Minibinder against a DUF2116 family Zn-ribbon domain: mutation log

Target, DUF2116 family Zn-ribbon domain-containing protein from Bacteroidota: MTLKRCQECEREILGRTDKKYCSDMCRNNYNNRERSKEHQIVRQINCMLLRNRKILSRLLTSKVSKISRNKLMEQGFHFGYCTSTYTTRKGETYLFCYEYGFLELADGQFCLVKRAEQY
Starting binder, 90 residues: GPTPEEMREYRRTVRAIRRLIRRAWRYLERLERKLDQSDDDERLLLMYYDLDIETAEMYVAQLGGNLEAARFTYRQVVELIGDMERVLAQ

Modelled complex:
């Protein structure tokens, strides 16, 4: 027989049991807190994606724009966060933060674009 | 499910989109000959058009019988064609 503690309140659950919680209240509280932690991670990542999107939308001045890496860095751009990628038949891979995309050019500068949102 | 009339409109719309995409590819070929690809701005514009046409092709492949998605894609391709025609006229 192994003594178990409630995963929420840490009180002992005595005897032979497969219970993780001492009560329905503790089970519900634990599950609600775990869902909140999961939502926080999603919110944090999406915040970075939305910041990137805002930066790209502000810097895009025509159908297509060219911008330096340093200018993007100065705006607080997070180069590792995108919602999707697309590789053209010519082998060029655009990274998109929602409808706004960026592509690193051979000279190290970036091509910025906007595409129609998919239905 | 969609009515027979909606299915006929869907098929007509998809055919129209495909014809416009073929025209857009021909317009891109003309622009590639007309514009100076050594000029950064003109090269980037050609890259943008290639991406936009390929995006339209991707959306067509994902329509799945969805009439509203087809109508949306059609409007986007019409805008693309109009924009390319304006540049070709310059």

The binder sits on a patch of target strands and loops. Its middle is greasy, with V64, Y86, Y94, F96, L105, C111 and V113. Around that lie many positive charges, K63, K66, R89, K90, K114 and R115, with the acids E92 and E117 among them. Helix 2 of the binder does most of the work. L44 and L51 cover the greasy middle, M47 rests on E92, and Y48 lies over K63, V64 and V113. D40 pairs with K66, E57 with R89, and E54 reaches Y86 and R89. Y59 holds the A116 end. Helix 1 adds E32, paired with K90, and helix 3 adds F72, Q76 and D83, the last paired with K63.

The structures and the effects on binding below all come from a model; nothing was tested in the lab. At each step, mutations were made in the parent, meaning the best design so far, and were kept only if the model favored the result.

Step 1 was L51->M/Y59->I/Q62->I on helix 2. It is predicted to be strongly deleterious, so the starting design remained the parent. L51 had packed against Y86, Y94, F96 and V113, while the side chain of Y59 hydrogen-bonded to the backbone of A116. Q62 had no lasting target contact. The model could not place the variant reliably, so its new contacts are unknown. Isoleucine cannot make the hydrogen bond that Y59 made, which probably hurt, though the three mutations were not separated.

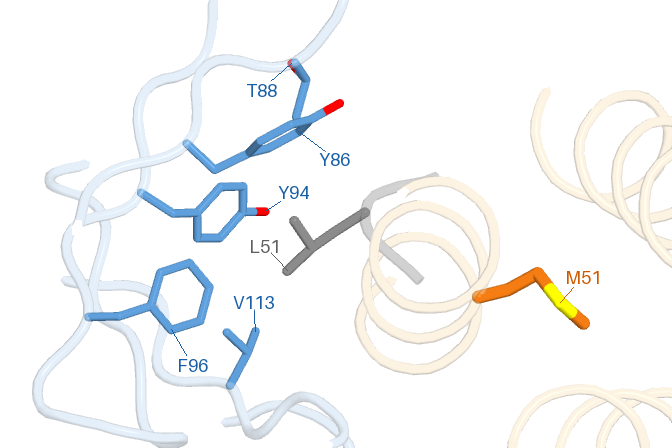
L51->M laid onto the earlier pose, old side chain gray, new one orange, and target residues Y86, T88, Y94, F96 and V113 blue. The close-ups each come from a single predicted structure, whose polar contacts are dashed; some don't hold up in repeat predictions, and the text doesn't count them.

Step 2, Y49->F/L51->V, is expected to be a much weaker binder than the parent. Y49 only grazed K63, whereas L51 sat among Y86, Y94, F96 and V113. Valine is smaller than leucine and probably fills that greasy spot less well. No dependable placement came out for the pair, and the share of each mutation is open.

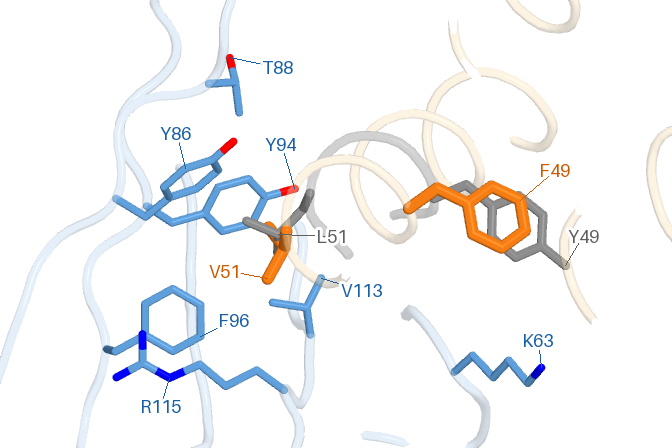
L51->V and Y49->F, with target residues K63, Y86, Y94, F96 and V113 among those drawn.

Step 3 combined Y48->F/Q62->N on helix 2 with E68->K on helix 3, and a large loss in binding is predicted. Y48 had lain over K63, V64 and V113; Q62 and E68 had no steady partner on the target. Phenylalanine keeps the ring and loses only the hydroxyl, for which no target hydrogen bond was seen. The contacts therefore do not explain the size of the loss.

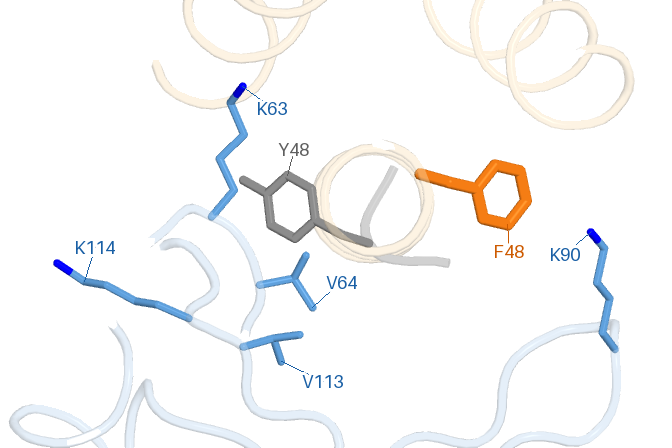
Y48->F laid onto the earlier pose, with target residues K63, V64, K90, V113 and K114.

Step 4 was Y49->D/L51->D, and it too is predicted to weaken binding greatly. The aspartate at 51 replaced a greasy side chain that had touched Y86, Y94, F96 and V113. A charge is costly to bury in such surroundings, which is the likeliest reason. The aspartate at 49 was near K63, an apparently friendly neighbor, but the pair was not rescued.

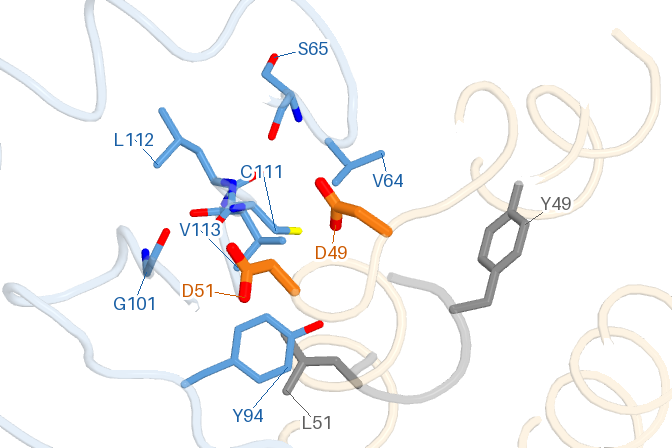
L51->D and Y49->D laid onto the earlier pose, with target residues V64, S65, Y94, C111 and V113 among those drawn.

Step 5, D40->N/L51->D/F72->A, is predicted to be strongly deleterious against the same parent. D40 had formed a salt bridge with K66, and asparagine has no charge to offer in return. L51 had covered the greasy middle, and F72 on helix 3 had packed on A116 and E117. Each mutation probably gave up something useful, but the set cannot say which mattered most.

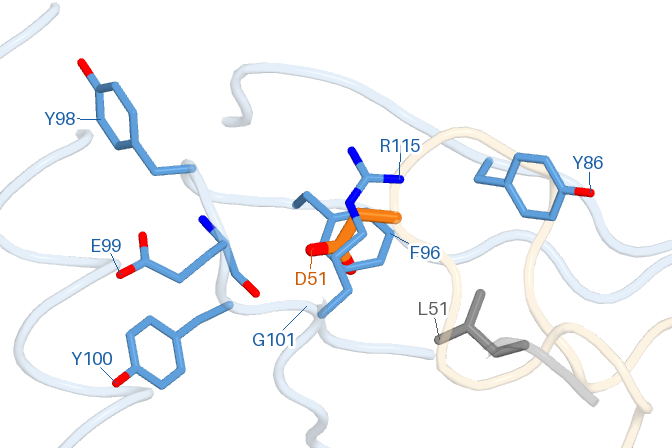
L51->D laid onto the earlier pose, with target residues Y86, F96, Y98, Y100 and R115 among those drawn.

Step 6 was L44->S/Y59->R/F72->L. The model expects a far weaker binder, and the parent stayed. L44 had packed on V64, K66, L105 and C111, Y59 had bonded to the A116 backbone and touched Q118, and F72 had covered A116 and E117. Serine is small and polar, a poor substitute for leucine over V64 and L105. As the other two positions changed as well, this is only a partial account.

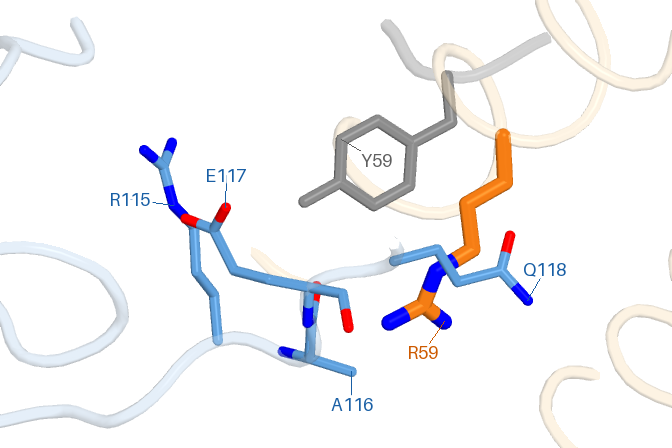
Y59->R, with target residues R115, A116, E117 and Q118.

Step 7, Q37->E/D50->N, is predicted to be beneficial, and both mutations were carried forward into a new parent. Q37 lies in a loop and touched nothing on the target before or after. On helix 2, D50 had brushed T88; N50 brushes T88 and K90. Elsewhere, M47 picked up packing on L105 while L51 let go of F96. These shifts are small and mixed, so they do not clearly explain the gain.

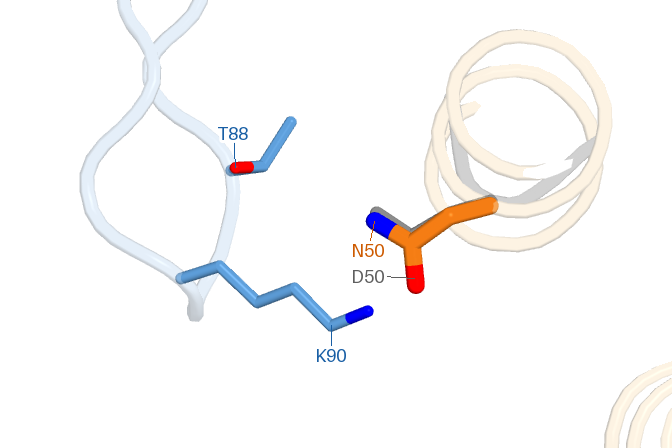
D50->N, with target residues T88 and K90.

Step 8 tried D40->Q/M47->W/L51->Y in the new parent, for a large predicted loss. D40 had paired with K66, M47 had rested on L105, and L51 had packed on Y86, Y94 and V113. The two aromatic replacements are much bulkier than the side chains they displaced and may not fit between helix and strands. Glutamine also lacks the charge that D40 offered K66.

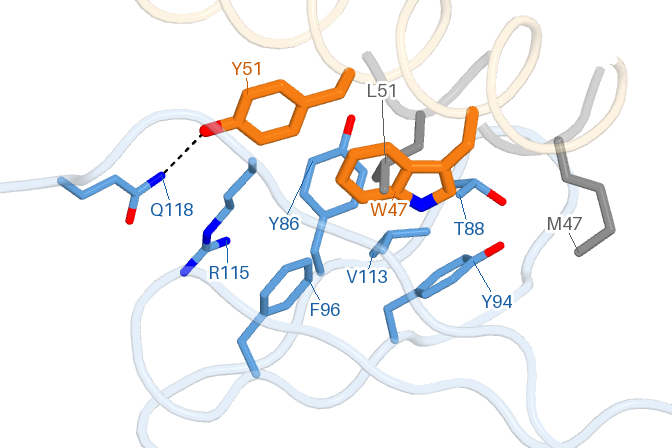
M47->W and L51->Y, with target residues Y86, Y94, F96, V113 and R115 among those drawn.

Step 9, W25->E/L44->M, is predicted to bind more weakly, a plain loss rather than a collapse. Residue 25, on helix 1, grazed R89 both before and after. M44 still packed on V64, K66 and C111 and added S65, but lost L105. Methionine is more flexible than leucine and may hold this greasy spot less firmly. M47 shifted too, from L105 to E92 and L103, and the two mutations were not tested apart.

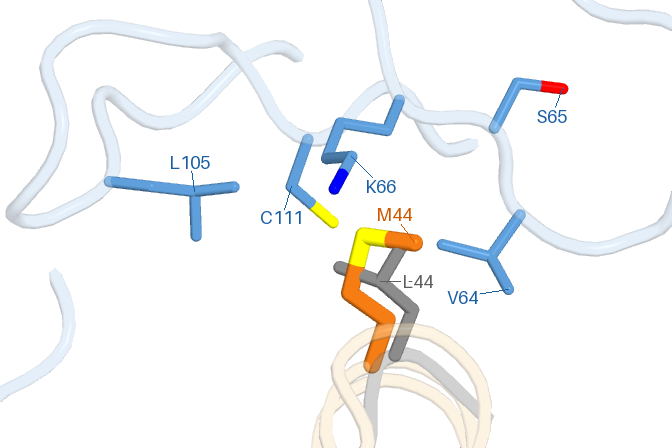
L44->M, with target residues V64, S65, K66, L105 and C111.

Step 10 was L51->V/Y59->R/A69->L, predicted to be strongly deleterious. V51 is a smaller side chain where L51 had met Y86, Y94 and V113. Y59 had hydrogen-bonded to the backbone of A116, and A69 on helix 3 had just touched Q118. Arginine can hydrogen-bond but has no aromatic ring, which may be part of what this end of the site needs. The binding mode was too uncertain to check.

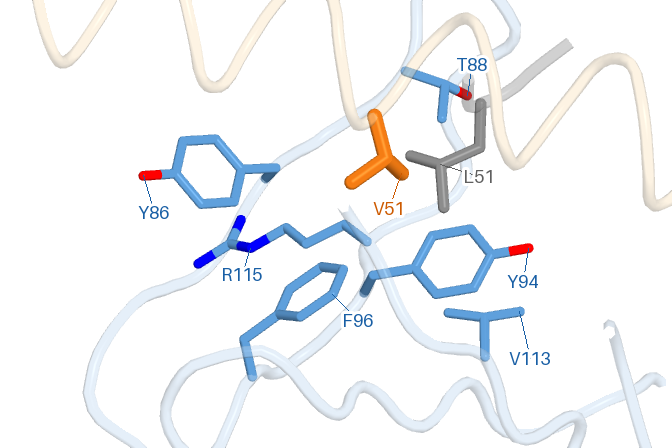
L51->V, with target residues Y86, Y94, F96, V113 and R115 among those drawn.

Step 11 changed E54->I/Y59->E/D83->Y, and the model expects a much weaker binder. The side chain of E54 had hydrogen-bonded to Y86 and to the backbone of R89, and had packed on T88. D83, on helix 3, had held K63 by a salt bridge. The set removed an acid from beside R89 and another from beside K63, a probable cost on so positive a surface. Y59 changed as well, so the blame is shared.

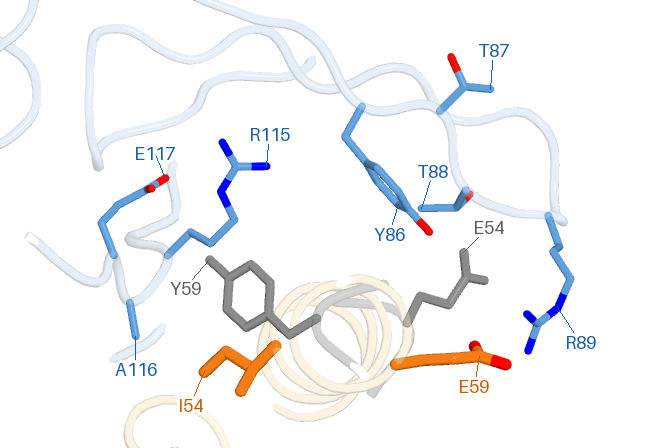
E54->I and Y59->E laid onto the earlier pose, with target residues Y86, T88, R89, R115 and A116 among those drawn.

Step 12, D40->W/Y49->E/E54->L, is again a large predicted loss. D40 had been paired with K66 and E54 bonded to Y86 and R89, while Y49 only skimmed K63. Tryptophan and leucine carry no charge, so both acid partners of the target's basic residues went at once. The new glutamate at 49, close to K63, did not make up for it.

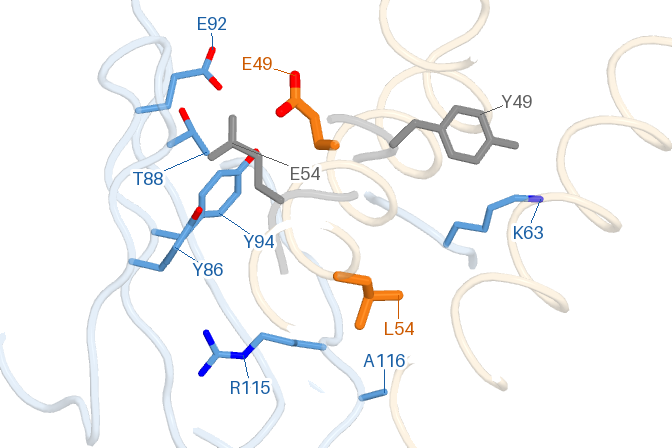
E54->L and Y49->E laid onto the earlier pose, with target residues K63, Y86, T88, E92 and Y94 among those drawn.

Step 13 was Y48->E/N50->F/E54->Q, and binding is predicted to weaken severely. Glutamine has nearly the shape of glutamate and can still hydrogen-bond, but it is neutral. That hints that the charge of E54 matters beside R89. The hint is weak, because Y48 lost its ring over K63 and V64 in the same step, and a bulky phenylalanine replaced N50 near T88 and K90.

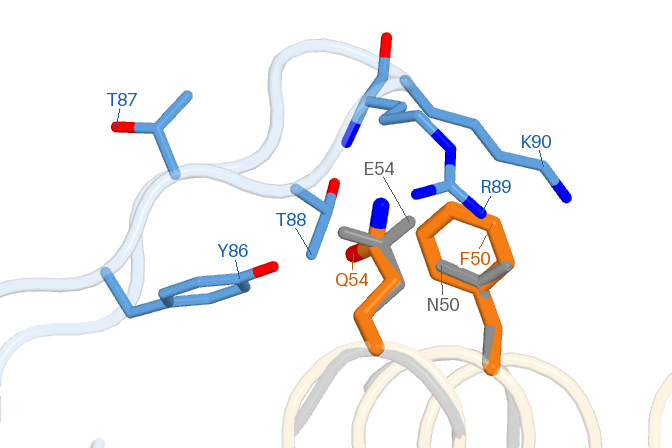
E54->Q and N50->F laid onto the earlier pose, with target residues Y86, T87, T88, R89 and K90.

Step 14, E32->Q/D40->E/D83->Q, is predicted to be neutral, so the parent was left as it was. E40 kept the salt bridge to K66, though it also came near the target's D107, a like charge. Q32 and Q83 gave up their salt bridges and merely grazed K90 and K63. F72 lost its packing on A116 and E117, but Y59 gained E117, Q62 a hydrogen bond to Q118 and E68 packing on Y119. These gains may have offset the losses.

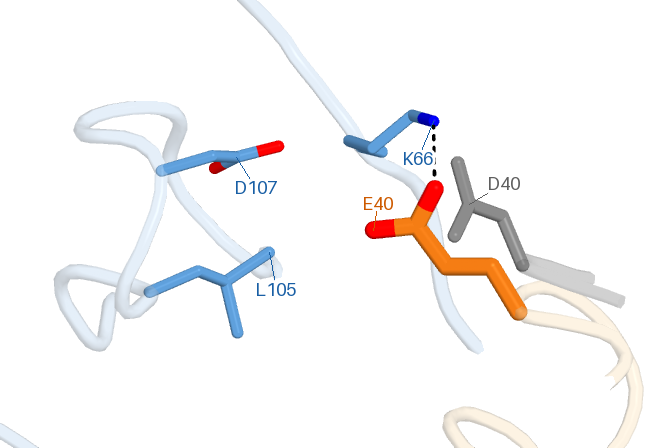
D40->E, with target residues K66, L105 and D107.

Step 15 was M47->E/Y48->F, and it is predicted to be strongly deleterious. Here the model did give a pose to read. F48 still lay over K63 and V64 and also met V113. E47, in place of a methionine that had packed on L105, ended up close to E92. Two negative charges side by side repel, which probably accounts for much of the loss, although Y48->F was not tested alone.

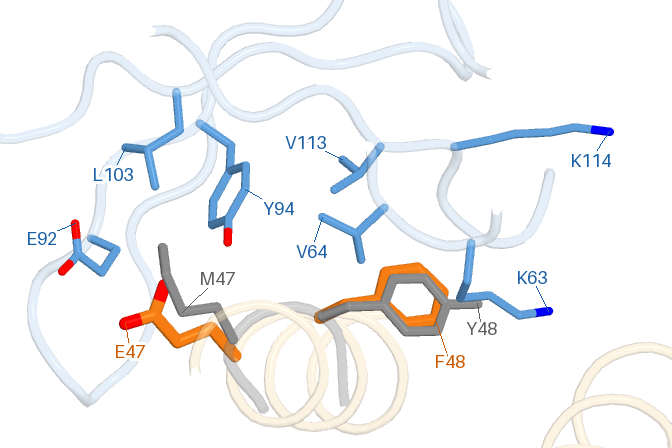
Y48->F and M47->E, with target residues K63, V64, E92, L103 and V113 among those drawn.

Step 16, D52->Q/T55->I/M58->E, all on helix 2, is predicted to strengthen binding, and all three mutations joined the parent. D52 had no steady contact, while the side chain of Q52 hydrogen-bonds to the backbone of K114. I55 packs on R115 as T55 did, and E58 stays on Y86 as M58 did. The new hydrogen bond is the clearest change and a likely contributor, but the three were not separated.

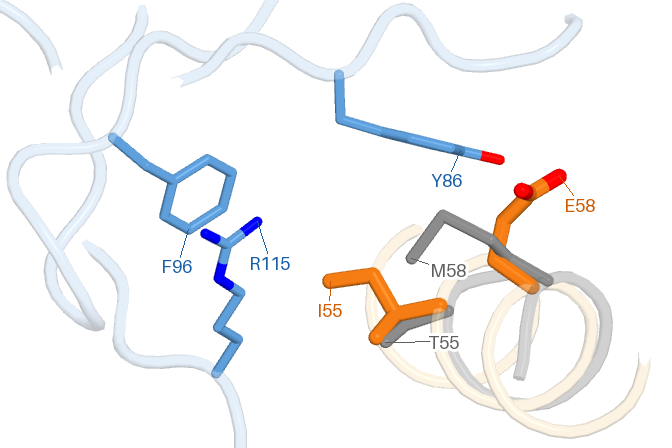
T55->I and M58->E, with target residues Y86, F96 and R115.

Step 17 put W25->K/L51->F/E54->W into this parent, and a large loss is predicted. W25 had only brushed R89, L51 had packed on Y86, Y94 and V113, and E54 had bonded to Y86 and the R89 backbone. Tryptophan is big and uncharged, so it cannot replace the acid beside R89. The pose was too unsure to show where the new side chains go.

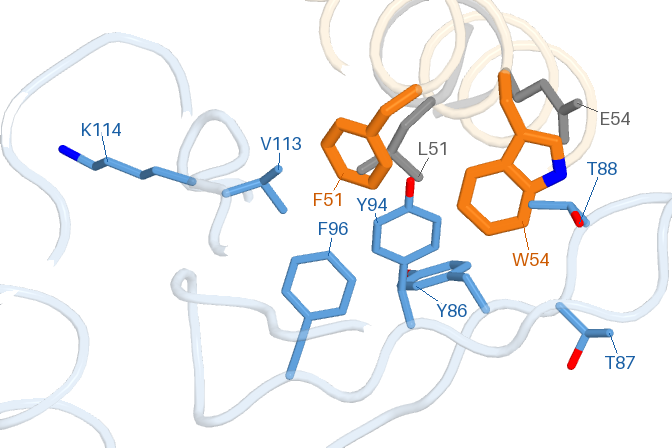
L51->F and E54->W, with target residues Y86, T88, Y94, F96 and V113 among those drawn.

Step 18, V77->M/I81->V on helix 3, is expected to be neutral, and neither mutation was kept. Neither position touched the target before or after. Both swaps exchange one greasy side chain for another, so little change at the interface is unsurprising.

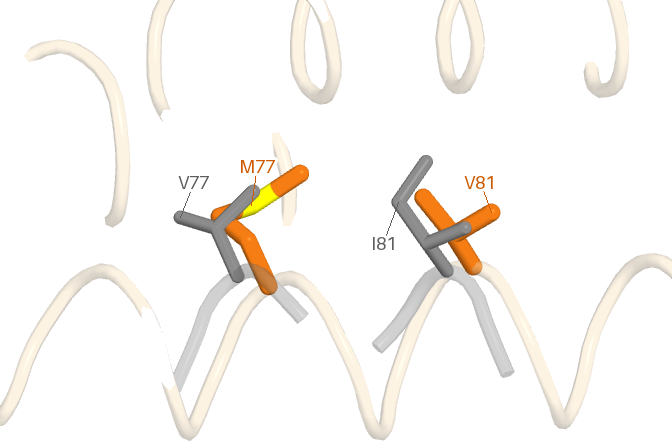
V77->M and I81->V, with no target residue close enough to be drawn.

The best design is therefore the parent from step 16, which carries Q37->E/D50->N/D52->Q/T55->I/M58->E and is predicted to bind far more tightly than the starting design.

Final binder: GPTPEEMREYRRTVRAIRRLIRRAWRYLERLERKLDESDDDERLLLMYYNLQIEIAEEYVAQLGGNLEAARFTYRQVVELIGDMERVLAQ

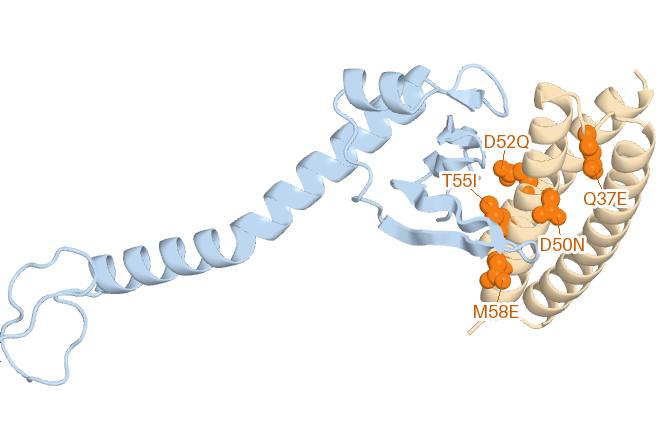
The whole final complex, target pale blue and binder pale orange, with the side chains that differ from the start as orange spheres.

What the predictions favor is a helix with a greasy face edged by acids. Position 51 should stay leucine, facing Y86, Y94 and V113: methionine, valine, aspartate, tyrosine and phenylalanine all came in sets with large losses, though never alone. Leucine also looks best at 44, over V64, L105 and C111, where the set with methionine lost less than the set with serine. At 47, methionine is favored over tryptophan, and an acid there risks meeting E92.

Acids suit the rim. E54 looks most important, since every set that replaced it, even with glutamine, lost heavily. At 40 an acid of either length seems to serve K66, while the sets with neutral side chains there fared badly. E32 and D83 look more forgiving, as glutamine at both was tolerated in a set. Near the A116 end, the aromatic rings of Y59 and F72 are worth keeping, and Q52 is worth having for the backbone of K114. Y48 is also best left alone, though the contacts do not show why phenylalanine should fail there.

The things to avoid are charge or extra bulk against the greasy middle, and loss of the acids at 40 and 54. Most of these mutations were tried in company, so single changes would be the best check on each lesson.